The target is a TIGR00153 family protein from Bacteria, and the binder is a nanobody. The poses and the binding changes below all come from a structure prediction model's judgement of each variant's interface with the target; none is measured. Residues are numbered sequentially along each chain shown.

Target sequence: MLKKSFFGGKIEQEVIEKMKRHIEFLCSAFETFKTAMVNQDKELMSSVSDLEREGDIVRREIASSIYEGAFLPFLRPNICKFVEIVDDAFDVVEDAALEYTDVELDDKIKDDCAKIADMNLKMCEMLLIAFESLLSGEDLREKTLAIRIYEKKIDEIKFDLIKKLRAKEVKRFWEGKILSDFIFYLTNISDLIEDASDYLQIINVSLR

Starting nanobody, the first template: EVQLVESGGGLVQAGGSLRLSCVASGITISDDLMAWYRQPPGNERDWVATILGDDGFYADSVKGRFTVSRDNAKNTLYLQMNSLEPEDTATYYCWDFENGIWGQGTLVTVSS

Co-folded model of the target and the binder:
């Protein structure tokens, strides 16, 4: 009940709906990325940029509403930071999508990347559930634990991928650069989602 | 309609072993992120172990002593508890992250 009263104003409810839509667009971007990579569909992969643009529009609307006085001043910095991190995740998945069109993945690397893409999506879906739990006053701890466990598993796969990349011979610098950048973007999404969930916990503590 | 039912709890001597089961009905738990939690008497629910695919993740207090696993054919999550200590005394619950449901719990009592 106390958390609902911090979010119960008309402008706060409008911003909350935009924040929810922002995360939903991010989940759509990750789902599109995963499906496009699994199906090797470069046209579908290019639509990740459309979802990034939709996310940026929503982010700007959120920022405008906060400038107009949404939320109590003690909440604004952490809400803004949360939104900024969600927006950063859009940028990184778009960068991965752009690199994907020029990358060549062998079967072992491709399988690991598909696992990471699936876990990135599941982390984003859990981030949305954690956000909804914050609003309803439900416990966040199980949701943020799930996000942390996915991130830990992605870090394990990342370590193995880096070993594979270091052992790989490439004949052209740009072939290696594109592959390395793709892996970097793909494996760093989970850090951003975990950071966003940490800010949900900070906001939750602030509402005591 | 959707249920998680824990079993296998009981009284055991310190140093002993127990195997807990969590049978799911109304859902399929293969590949779900699943966990064991425990609630010691008079305390809050604490995380014990999580399974992701076939990989187990553990709280520091149980690492090396407890093993989480699942049997997809039986739609069942397991917790193998070895080298039990009195501090492990608790009601143990299984949790399905994807469906957001708890079981009703099974009591484990470890006597000194």
């Amino acid at each position: 009940m106390l958390k609902k009263s911090f979010f119960g104003g008309k402008i706060e409810q409008e911003v909350i709906e935009k924040m929810k839509r922002h995360i939903e667009f991010l989940c759509s971007a990750f789902e599109t990325f995963k499906t496009a990579m699994v199906n090797q569909d470069k046209e579908l992969m290019s639509s990740v940029s459309d979802l990034e643009r939709e996310g940026d529009i929503v982010r700007r609307e959120i920022a405008s509403s906060i400038y107009e006085g949404a939320f109590l001043p003690f909440l604004r910095p952490n809400i803004c930071k949360f939104v900024e991190i969600v927006d950063d995740a859009f940028d990184v998945v778009e960068d991965a999508a752009l690199e994907y069109t020029d990358v060549e993945l062998d079967d072992k690397i491709k399988d690991d990347c598909a696992k990471i893409a699936d876990m990135n999506l599941k982390m984003c879906e859990m981030l949305l559930i954690a956000f909804e739990s914050l609003l309803s006053g439900e416990d966040l701890r199980e949701k943020t634990l799930a996000i942390r466990i996915y991130e830990k598993k992605i870090d394990e796969i990342k370590f193995d991928l880096i070993k594979k990349l270091r052992a790989k011979e490439v004949k052209r610098f740009w072939e290696g650069k594109i592959l390395s950048d793709f892996i970097f973007y793909l494996t760093n999404i989970s850090d951003l989602i975990e950071d966003a969930s940490d800010y949900l916990q900070i906001i939750n503590v602030s509402l005591r | 309609e959707v249920q998680l039912v824990e079993s296998g709890g009981g009284l055991v001597q310190a140093g002993g072993s127990l195997r807990l089961s969590c049978v799911a009905s109304g859902i399929t738990i293969s590949d779900d992120l699943m966990a064991w939690y425990r609630q010691p008497p008079g305390n809050e629910r604490d995380w014990v172990a999580t399974i992701l695919g076939d990989d187990g993740f553990y709280a520091d207090s149980v690492k090396g002593r407890f093993t989480v696993s699942r049997d997809n054919a039986k739609n069942t999550l397991y917790l193998q508890m070895n080298s039990l200590e009195p501090e492990d005394t608790a009601t143990y619950y299984c949790w399905d992250f994807e469906n957001g449901i708890w079981g009703q719990g099974t009591l484990v009592t470890v006597s000194s």

Variant 1: L33I/L52R

In the template, the binder's Leu33 (CDR1) packs against the target's Ala146 and Tyr150, while its Leu52 (CDR2) packs against Tyr150 and Lys153. Answer with up, down, or flat: how does the L33I/L52R variant affect binding?

Prediction: Down, by a large margin, so the template stays as it is. The model no longer settles on a placement for Ile33 or Arg52, and their new contacts cannot be read. A likely factor is that Arg52 brings positive charge towards the target's Lys153, where a nonpolar side chain had been.

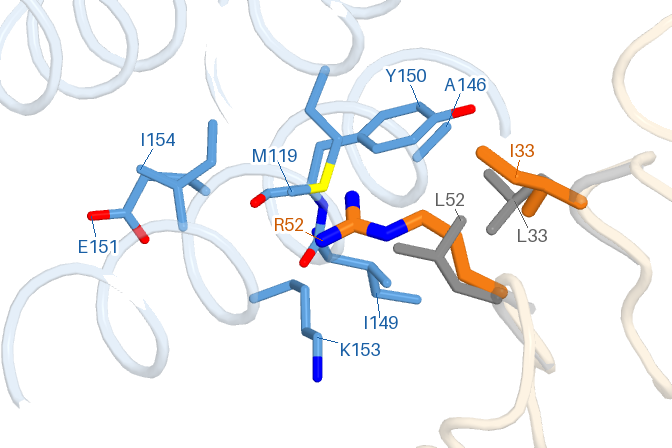
L33I and L52R, laid onto the template's pose, near the target's Ala146, Tyr150 and Lys153; the old side chains are gray, the new ones orange and the target's residues blue. Here and below, any dashes link polar atoms that lie close in one sampled model; the text goes by what most predictions agree on, which may be fewer bonds.

Variant 2: L33F/L52F

The same two leucines are replaced again, this time by phenylalanine. Leu33 starts against the target's Ala146 and Tyr150, and Leu52 against Tyr150 and Lys153. Can L33F/L52F be regarded as beneficial for engagement of the target?

Prediction: No, it is detrimental, and strongly so; the template is kept. Neither phenylalanine has a dependable position in the model. Both replacements stay nonpolar, so lost greasiness is not the explanation. The added bulk of two aromatic rings may be hard to fit, though the pair does not show which one matters.

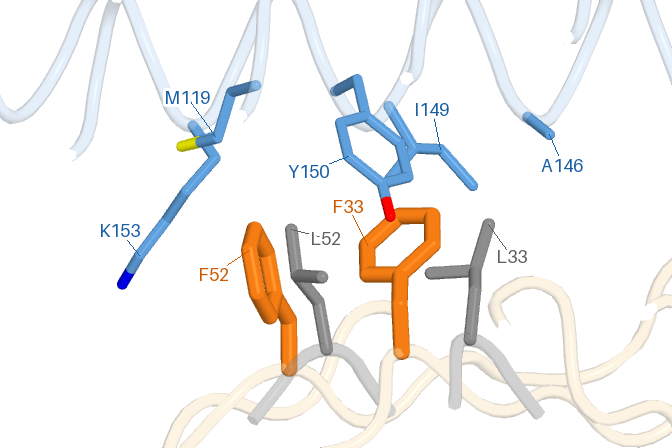
L33F and L52F near the target's Ala146, Ile149, Tyr150 and Lys153.

Variant 3: D55E/F57Q

Both mutations lie in CDR2. The binder's Asp55 forms a salt bridge with the target's Lys153, although it also sits close to the like-charged Glu156. Phe57 packs against Ile149 and Lys152. True or false: D55E/F57Q makes the binder a weaker binder of the target.

Prediction: True, it becomes plainly weaker, and the template is unchanged. Contacts for Glu55 and Gln57 cannot be assigned with confidence. Glu55 keeps the negative charge, so the loss is not one of charge; exchanging an aromatic ring for a polar amide at position 57 probably costs nonpolar contact.

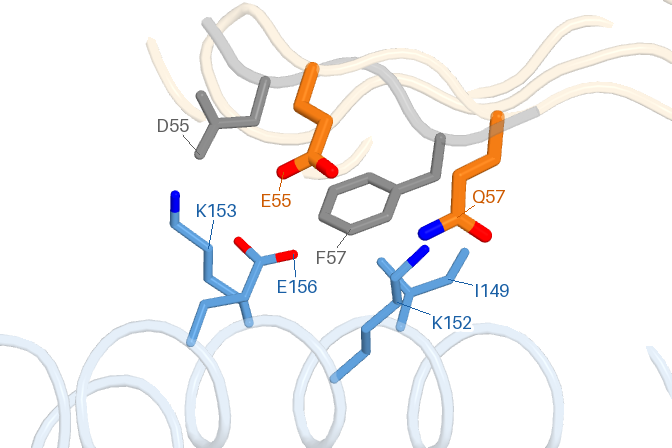
D55E and F57Q near the target's Ile149, Lys152, Lys153 and Glu156.

Variant 4: L52F/F57V

Leu52 of the template rests on the target's Tyr150 and Lys153, and Phe57 on Ile149 and Lys152. One mutation enlarges a side chain and the other shrinks one. Answer with up, down, or flat: how does the L52F/F57V variant affect binding?

Prediction: Down, and heavily; the template carries on. The model offers no reliable arrangement for Phe52 or Val57. Valine is nonpolar but much smaller than phenylalanine and has no ring, so it probably covers less of the target's surface. The share owed to Phe52 remains unknown.

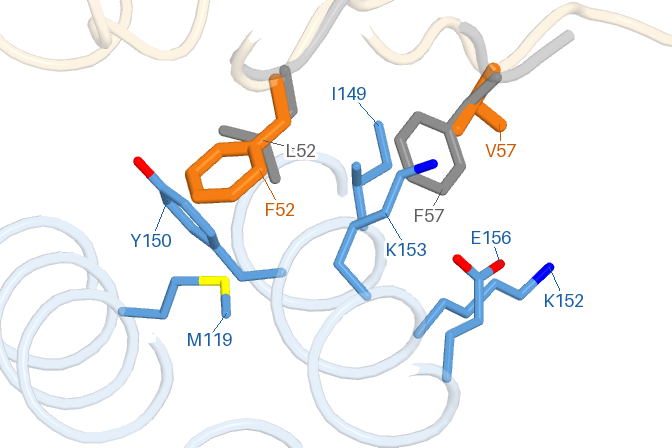
L52F and F57V near the target's Ile149, Tyr150, Lys152 and Lys153.

Variant 5: L33P/F57P

Proline now enters two loops at once. It replaces Leu33, which touches the target's Ala146 and Tyr150, and Phe57, which touches Ile149 and Lys152. Can L33P/F57P be regarded as beneficial for engagement of the target?

Prediction: No, it is detrimental by a wide margin, and the template is retained. Neither proline can be placed with confidence. Proline restricts the backbone and offers a smaller side chain than either residue it replaces, so both loop shape and contact area may suffer.

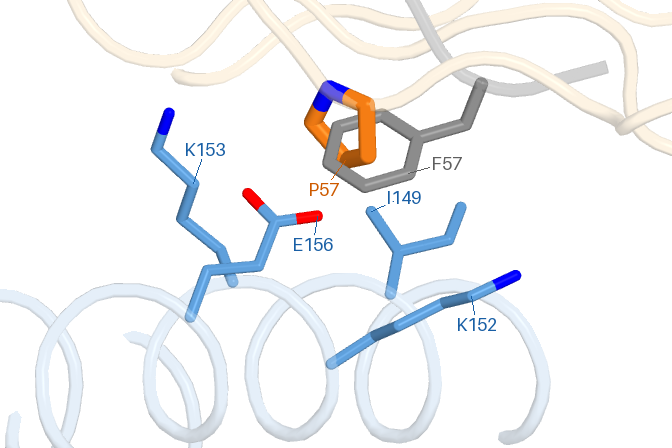
F57P near the target's Ile149, Lys152, Lys153 and Glu156.

Variant 6: D55E/F57H

D55E returns, now beside a histidine. In the template, Asp55 pairs with the target's Lys153 near Glu156, and Phe57 packs against Ile149 and Lys152. True or false: D55E/F57H makes the binder a weaker binder of the target.

Prediction: True, it becomes much weaker; the template holds. The new side chains have no trustworthy contacts. Histidine keeps an aromatic ring but a smaller, more polar one, which is probably a poorer match for Ile149. As before, the effect of D55E is not separated from its partner's.

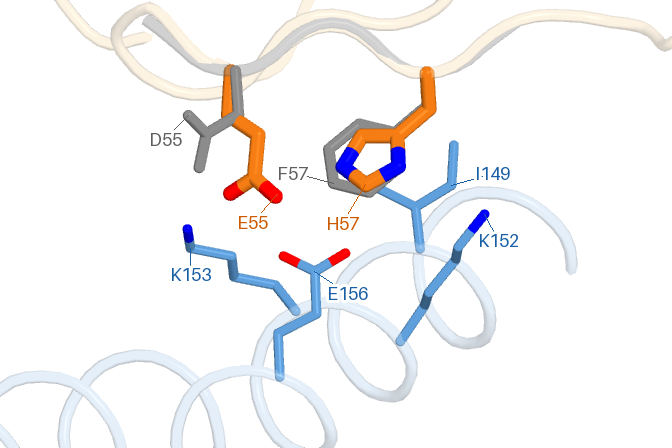
D55E and F57H, laid onto the template's pose, near the target's Ile149, Lys152, Lys153 and Glu156.

Variant 7: L52D/F97Y

Leu52 packs against the target's Tyr150 and Lys153. In CDR3, the binder's Phe97 packs against Glu142 and Ala146. Answer with up, down, or flat: how does the L52D/F97Y variant affect binding?

Prediction: Down, sharply, leaving the template in place. The model finds no firm position for Asp52 or Tyr97. Asp52 could in principle attract Lys153, but any such attraction evidently does not rescue the pair. Losing a nonpolar side chain beside Tyr150 is a plausible cost.

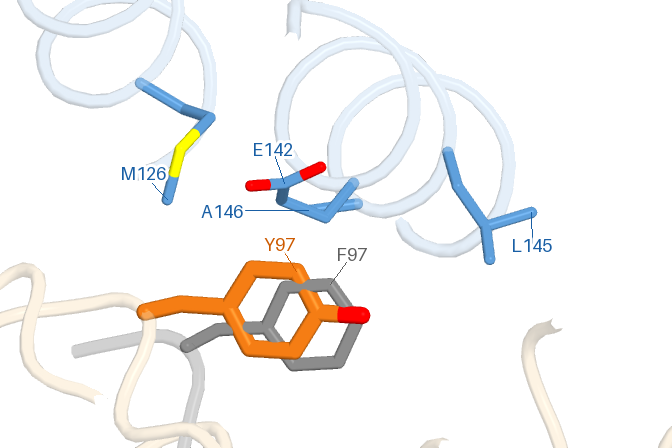
F97Y near the target's Met126, Glu142, Leu145 and Ala146.

Variant 8: F57Y/W95S

Phe57 packs against the target's Ile149 and Lys152, and the CDR3 residue Trp95 packs against Glu142. The variant adds a hydroxyl group at the first position and removes a large aromatic side chain at the second. Can F57Y/W95S be regarded as beneficial for engagement of the target?

Prediction: Yes, it is beneficial, by a plain margin, and it becomes the new template. Tyr57 keeps both contacts, while Ser95 makes no steady one. Elsewhere, the binder's Arg45 gains a salt bridge with Glu142, Leu52 reaches Ile149, and Glu98 hydrogen-bonds to Tyr150. These gains may offset the lost tryptophan contact, but the pair does not reveal which mutation helps.

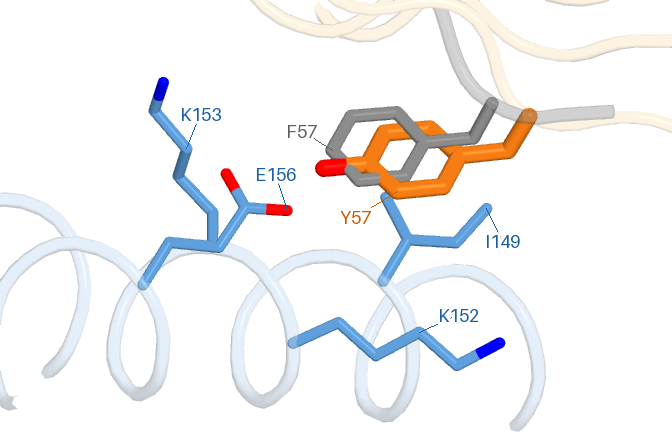
F57Y near the target's Ile149, Lys152, Lys153 and Glu156.

Variant 9: L33F/F97L

In the new template, Leu33 packs against the target's Ala146, Ile149 and Tyr150, and Phe97 against Ala146. The mutations place a ring in CDR1 and remove one from CDR3. True or false: L33F/F97L makes the binder a weaker binder of the target.

Prediction: False, it becomes a plainly stronger binder and takes over as the template. Phe33 keeps all three contacts, Leu97 moves to Glu142, and the binder's Trp47 gains Ile149. Leu52 loses Ile149, and Glu98 loses a salt bridge with Lys122. With contacts both won and lost, the list does not fully explain the gain; the larger ring at position 33 may contribute.

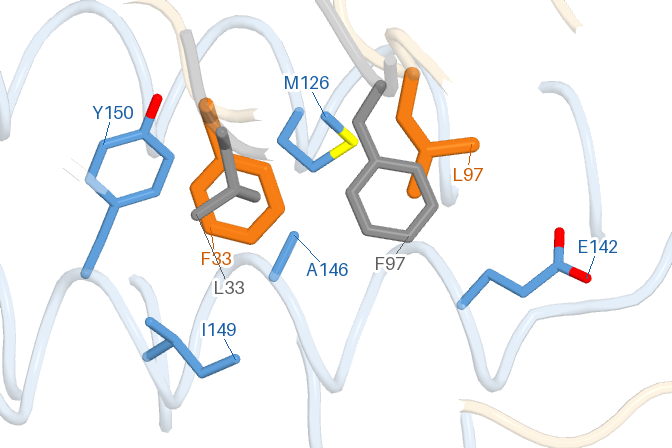
L33F and F97L near the target's Met126, Glu142, Ala146, Ile149 and Tyr150.

Variant 10: Y57L/L97F

Tyr57 of the current template packs against the target's Ile149 and Lys152, and Leu97 against Glu142. L97F restores the original residue at its position. Answer with up, down, or flat: how does the Y57L/L97F variant affect binding?

Prediction: Down, by a large margin; the template remains. Neither Leu57 nor Phe97 settles into a credible position. Leucine is nonpolar but lacks tyrosine's ring and hydroxyl group, which probably weakens the contact made at position 57.

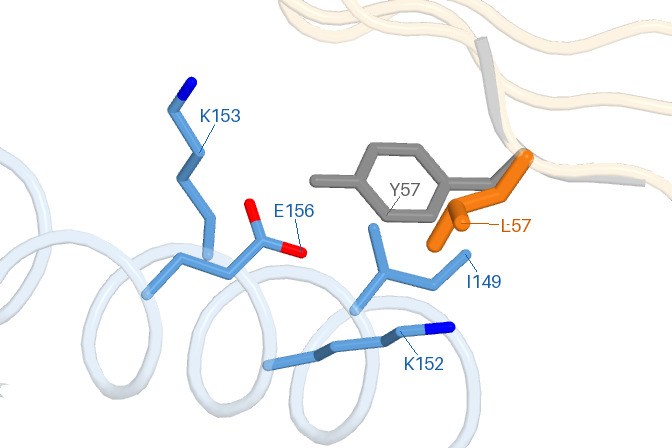
Y57L, laid onto the template's pose, near the target's Ile149, Lys152, Lys153 and Glu156.

Variant 11: F33Y/T50R

Phe33 packs against the target's Ala146, Ile149 and Tyr150. The binder's Thr50, in CDR2, packs against Ile149. Can F33Y/T50R be regarded as beneficial for engagement of the target?

Prediction: No, it is detrimental, severely so, and the template does not change. Tyr33 and Arg50 lack any dependable contacts in the model. Arg50 places a long, charged side chain where a small one meets nonpolar Ile149, a likely mismatch. Whether Tyr33 would be tolerated alone is not shown.

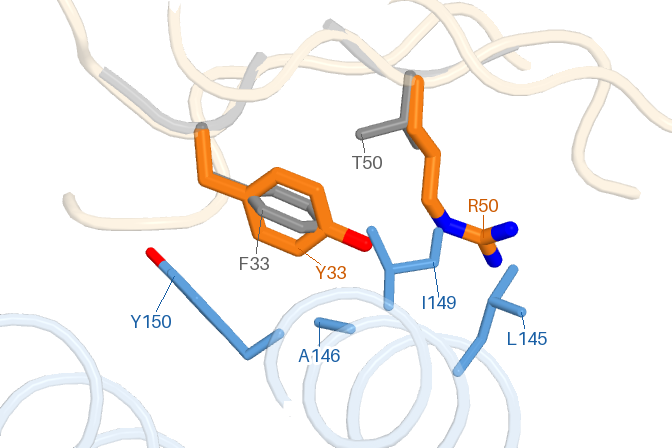
F33Y and T50R, laid onto the template's pose, near the target's Leu145, Ala146, Ile149 and Tyr150.

Variant 12: L52F/L97G

Leu52 again packs against the target's Tyr150 and Lys153, and Leu97 against Glu142. One mutation adds a ring, and the other leaves no side chain beyond a hydrogen. True or false: L52F/L97G makes the binder a weaker binder of the target.

Prediction: True, it becomes far weaker, and the template is carried forward. No reliable pose emerges for either residue. Gly97 has almost nothing with which to cover the target, so lost contact in CDR3 is a reasonable inference, alongside whatever Phe52 costs.

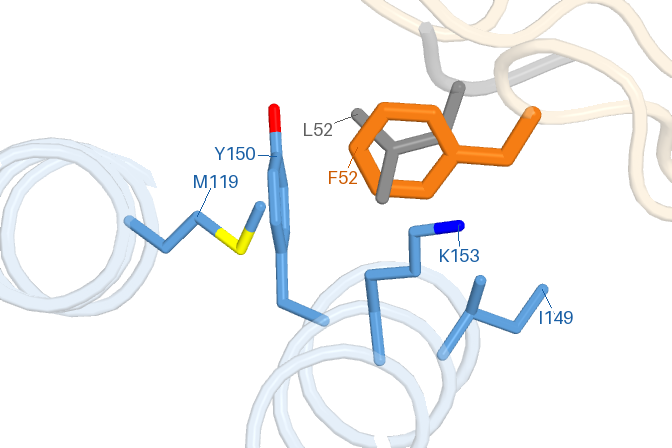
L52F near the target's Ile149, Tyr150 and Lys153.

Variant 13: T50R/D55E

Thr50 packs against the target's Ile149. Asp55 holds its salt bridge with Lys153, close to Glu156. Answer with up, down, or flat: how does the T50R/D55E variant affect binding?

Prediction: Down, steeply; the template stands. The positions of Arg50 and Glu55 are too uncertain to read contacts from. The charged arginine is again a probable poor match for Ile149, while Glu55 is longer than aspartate but carries the same charge. Their separate effects remain unresolved.

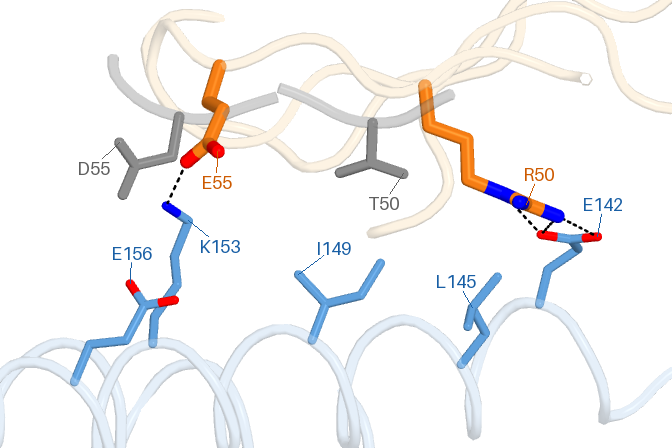
T50R and D55E near the target's Leu145, Ile149, Lys153 and Glu156.

Variant 14: F33S/L97F

Phe33 covers the target's Ala146, Ile149 and Tyr150, and Leu97 touches Glu142. The variant puts a small polar residue in CDR1 and a ring in CDR3. Can F33S/L97F be regarded as beneficial for engagement of the target?

Prediction: No, it is detrimental, by a plain margin, and the template is kept. Here the contacts can be read. Ser33 retains only Tyr150, whereas Phe97 reaches Met126 and Ala146. Leu52 also gains Ile149, and Glu98 packs against Lys122. These additions apparently do not compensate for what the small serine gives up.

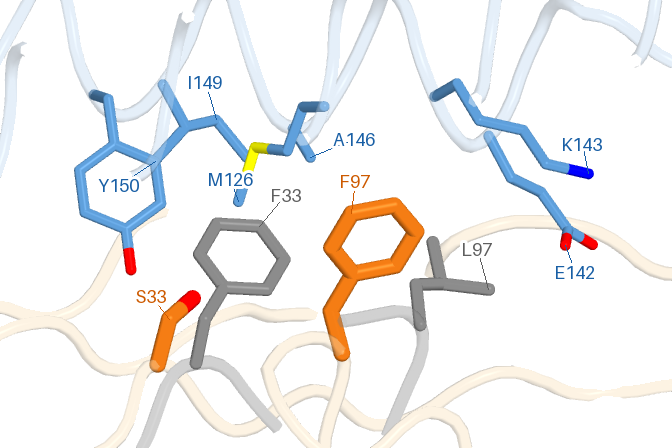
F33S and L97F near the target's Met126, Glu142, Ala146, Ile149 and Tyr150.

Variant 15: F33I/L52M

Phe33 packs against the target's Ala146, Ile149 and Tyr150, and Leu52 against Tyr150 and Lys153. Both replacements are nonpolar. True or false: F33I/L52M makes the binder a weaker binder of the target.

Prediction: True, it becomes much weaker, so the template is not replaced. The model cannot place Ile33 or Met52 convincingly. Polarity is not the obvious problem; Ile33 gives up an aromatic ring, and Met52 is more flexible than leucine, either of which could matter.

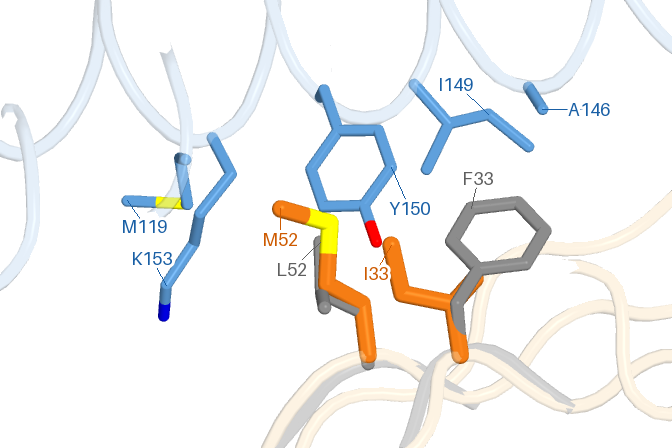
F33I and L52M, laid onto the template's pose, near the target's Ala146, Ile149, Tyr150 and Lys153.

Variant 16: D55E/E98D

Asp55 forms the salt bridge with the target's Lys153, near Glu156. In CDR3, the binder's Glu98 hydrogen-bonds to Tyr150. The mutations lengthen one acid and shorten the other. Answer with up, down, or flat: how does the D55E/E98D variant affect binding?

Prediction: Down, by a wide margin; the template persists. No contact of Glu55 or Asp98 can be trusted. Both mutations preserve negative charge, so side-chain length is the likelier issue, at one position or both.

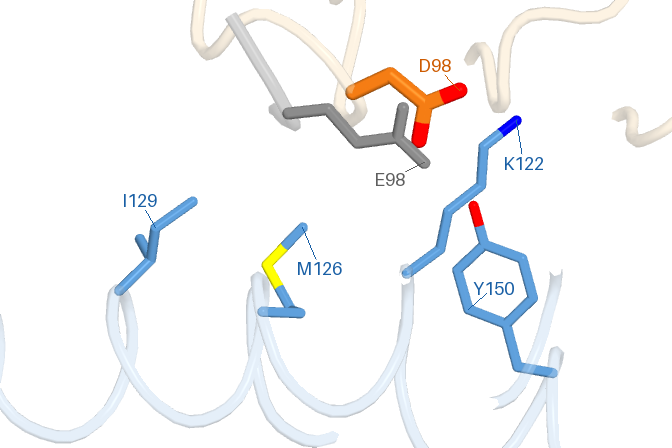
E98D, laid onto the template's pose, near the target's Lys122, Met126, Ile129 and Tyr150.

Variant 17: S95W/G100M

In the template, neither Ser95 nor Gly100, both in CDR3, makes a steady contact with the target. S95W restores the original tryptophan, and G100M introduces a long nonpolar side chain. Can S95W/G100M be regarded as beneficial for engagement of the target?

Prediction: Yes, it is beneficial, by a large margin, and becomes the template. Trp95 packs against Glu142, Met100 against Ile129, and Leu97 moves from Glu142 to Met126. Arg45's salt bridge with Glu142 and Glu98's hydrogen bond to Tyr150 disappear. Added nonpolar contact probably outweighs these losses, though the two mutations are not tested apart.

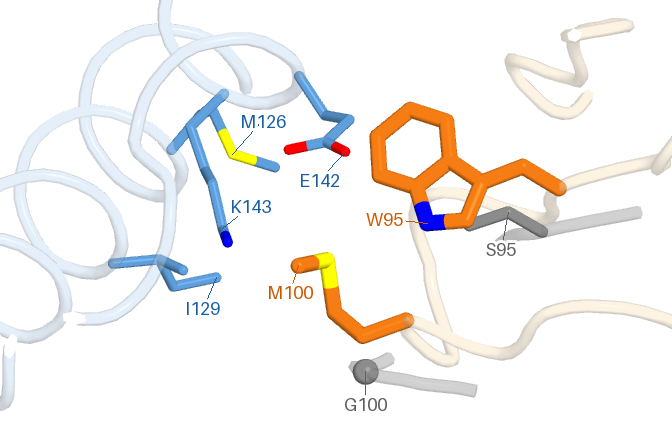
S95W and G100M near the target's Met126, Ile129 and Glu142.

The resulting design

The last variant is the overall best, predicted to bind far better than the starting nanobody. It carries L33F, F57Y, F97L and G100M, with Trp95 back in place.

Final nanobody: EVQLVESGGGLVQAGGSLRLSCVASGITISDDFMAWYRQPPGNERDWVATILGDDGYYADSVKGRFTVSRDNAKNTLYLQMNSLEPEDTATYYCWDLENMIWGQGTLVTVSS

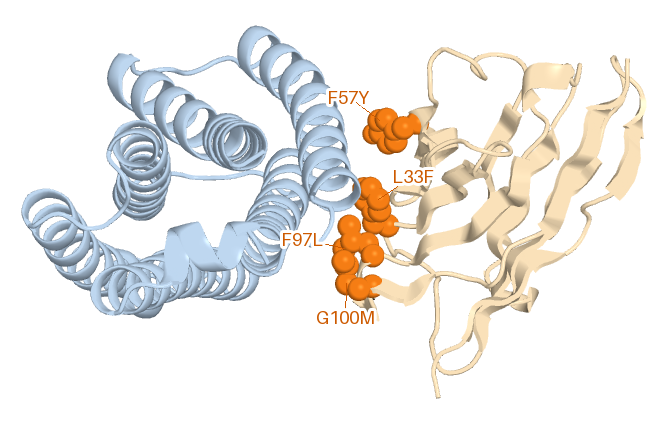
The whole final complex, with the target pale blue, the binder pale orange and the side chains that differ from the start shown as orange spheres.

What this target wants from a binder

The predictions favor a largely nonpolar, partly aromatic surface against the target's helices. At position 33, Phe covers Ala146, Ile149 and Tyr150 in the best design; Ser keeps less contact, and Ile and Pro appear only in losing pairs. Phe33 itself fails beside Phe52, so its setting matters. At position 57, Tyr suits Ile149, Lys152 and Lys153 and also hydrogen-bonds to Glu156. Gln, His, Val, Pro and Leu all occur in weaker variants.

Leu52 is best left alone: Arg, Asp, Phe and Met all accompany losses, though never in isolation. The same caution applies to keeping Thr50 rather than Arg, and Asp55, which pairs with Lys153, rather than Glu. In CDR3, the favored combination is Trp95 against Glu142, Leu97 against Met126 and Met100 against Ile129. Serine at 95 is tolerated in two improving variants, so Trp95 is not strictly required.

The framework also contributes: Glu44 pairs with Arg141, Trp47 packs against Leu145 and Ile149, and Tyr37 and Trp102 pack against Glu142. None of these is varied, so keeping them is prudent rather than proven. Above all, the predictions advise against putting positive charge at 50 or 52, proline at 33 or 57, or a small polar residue at 33.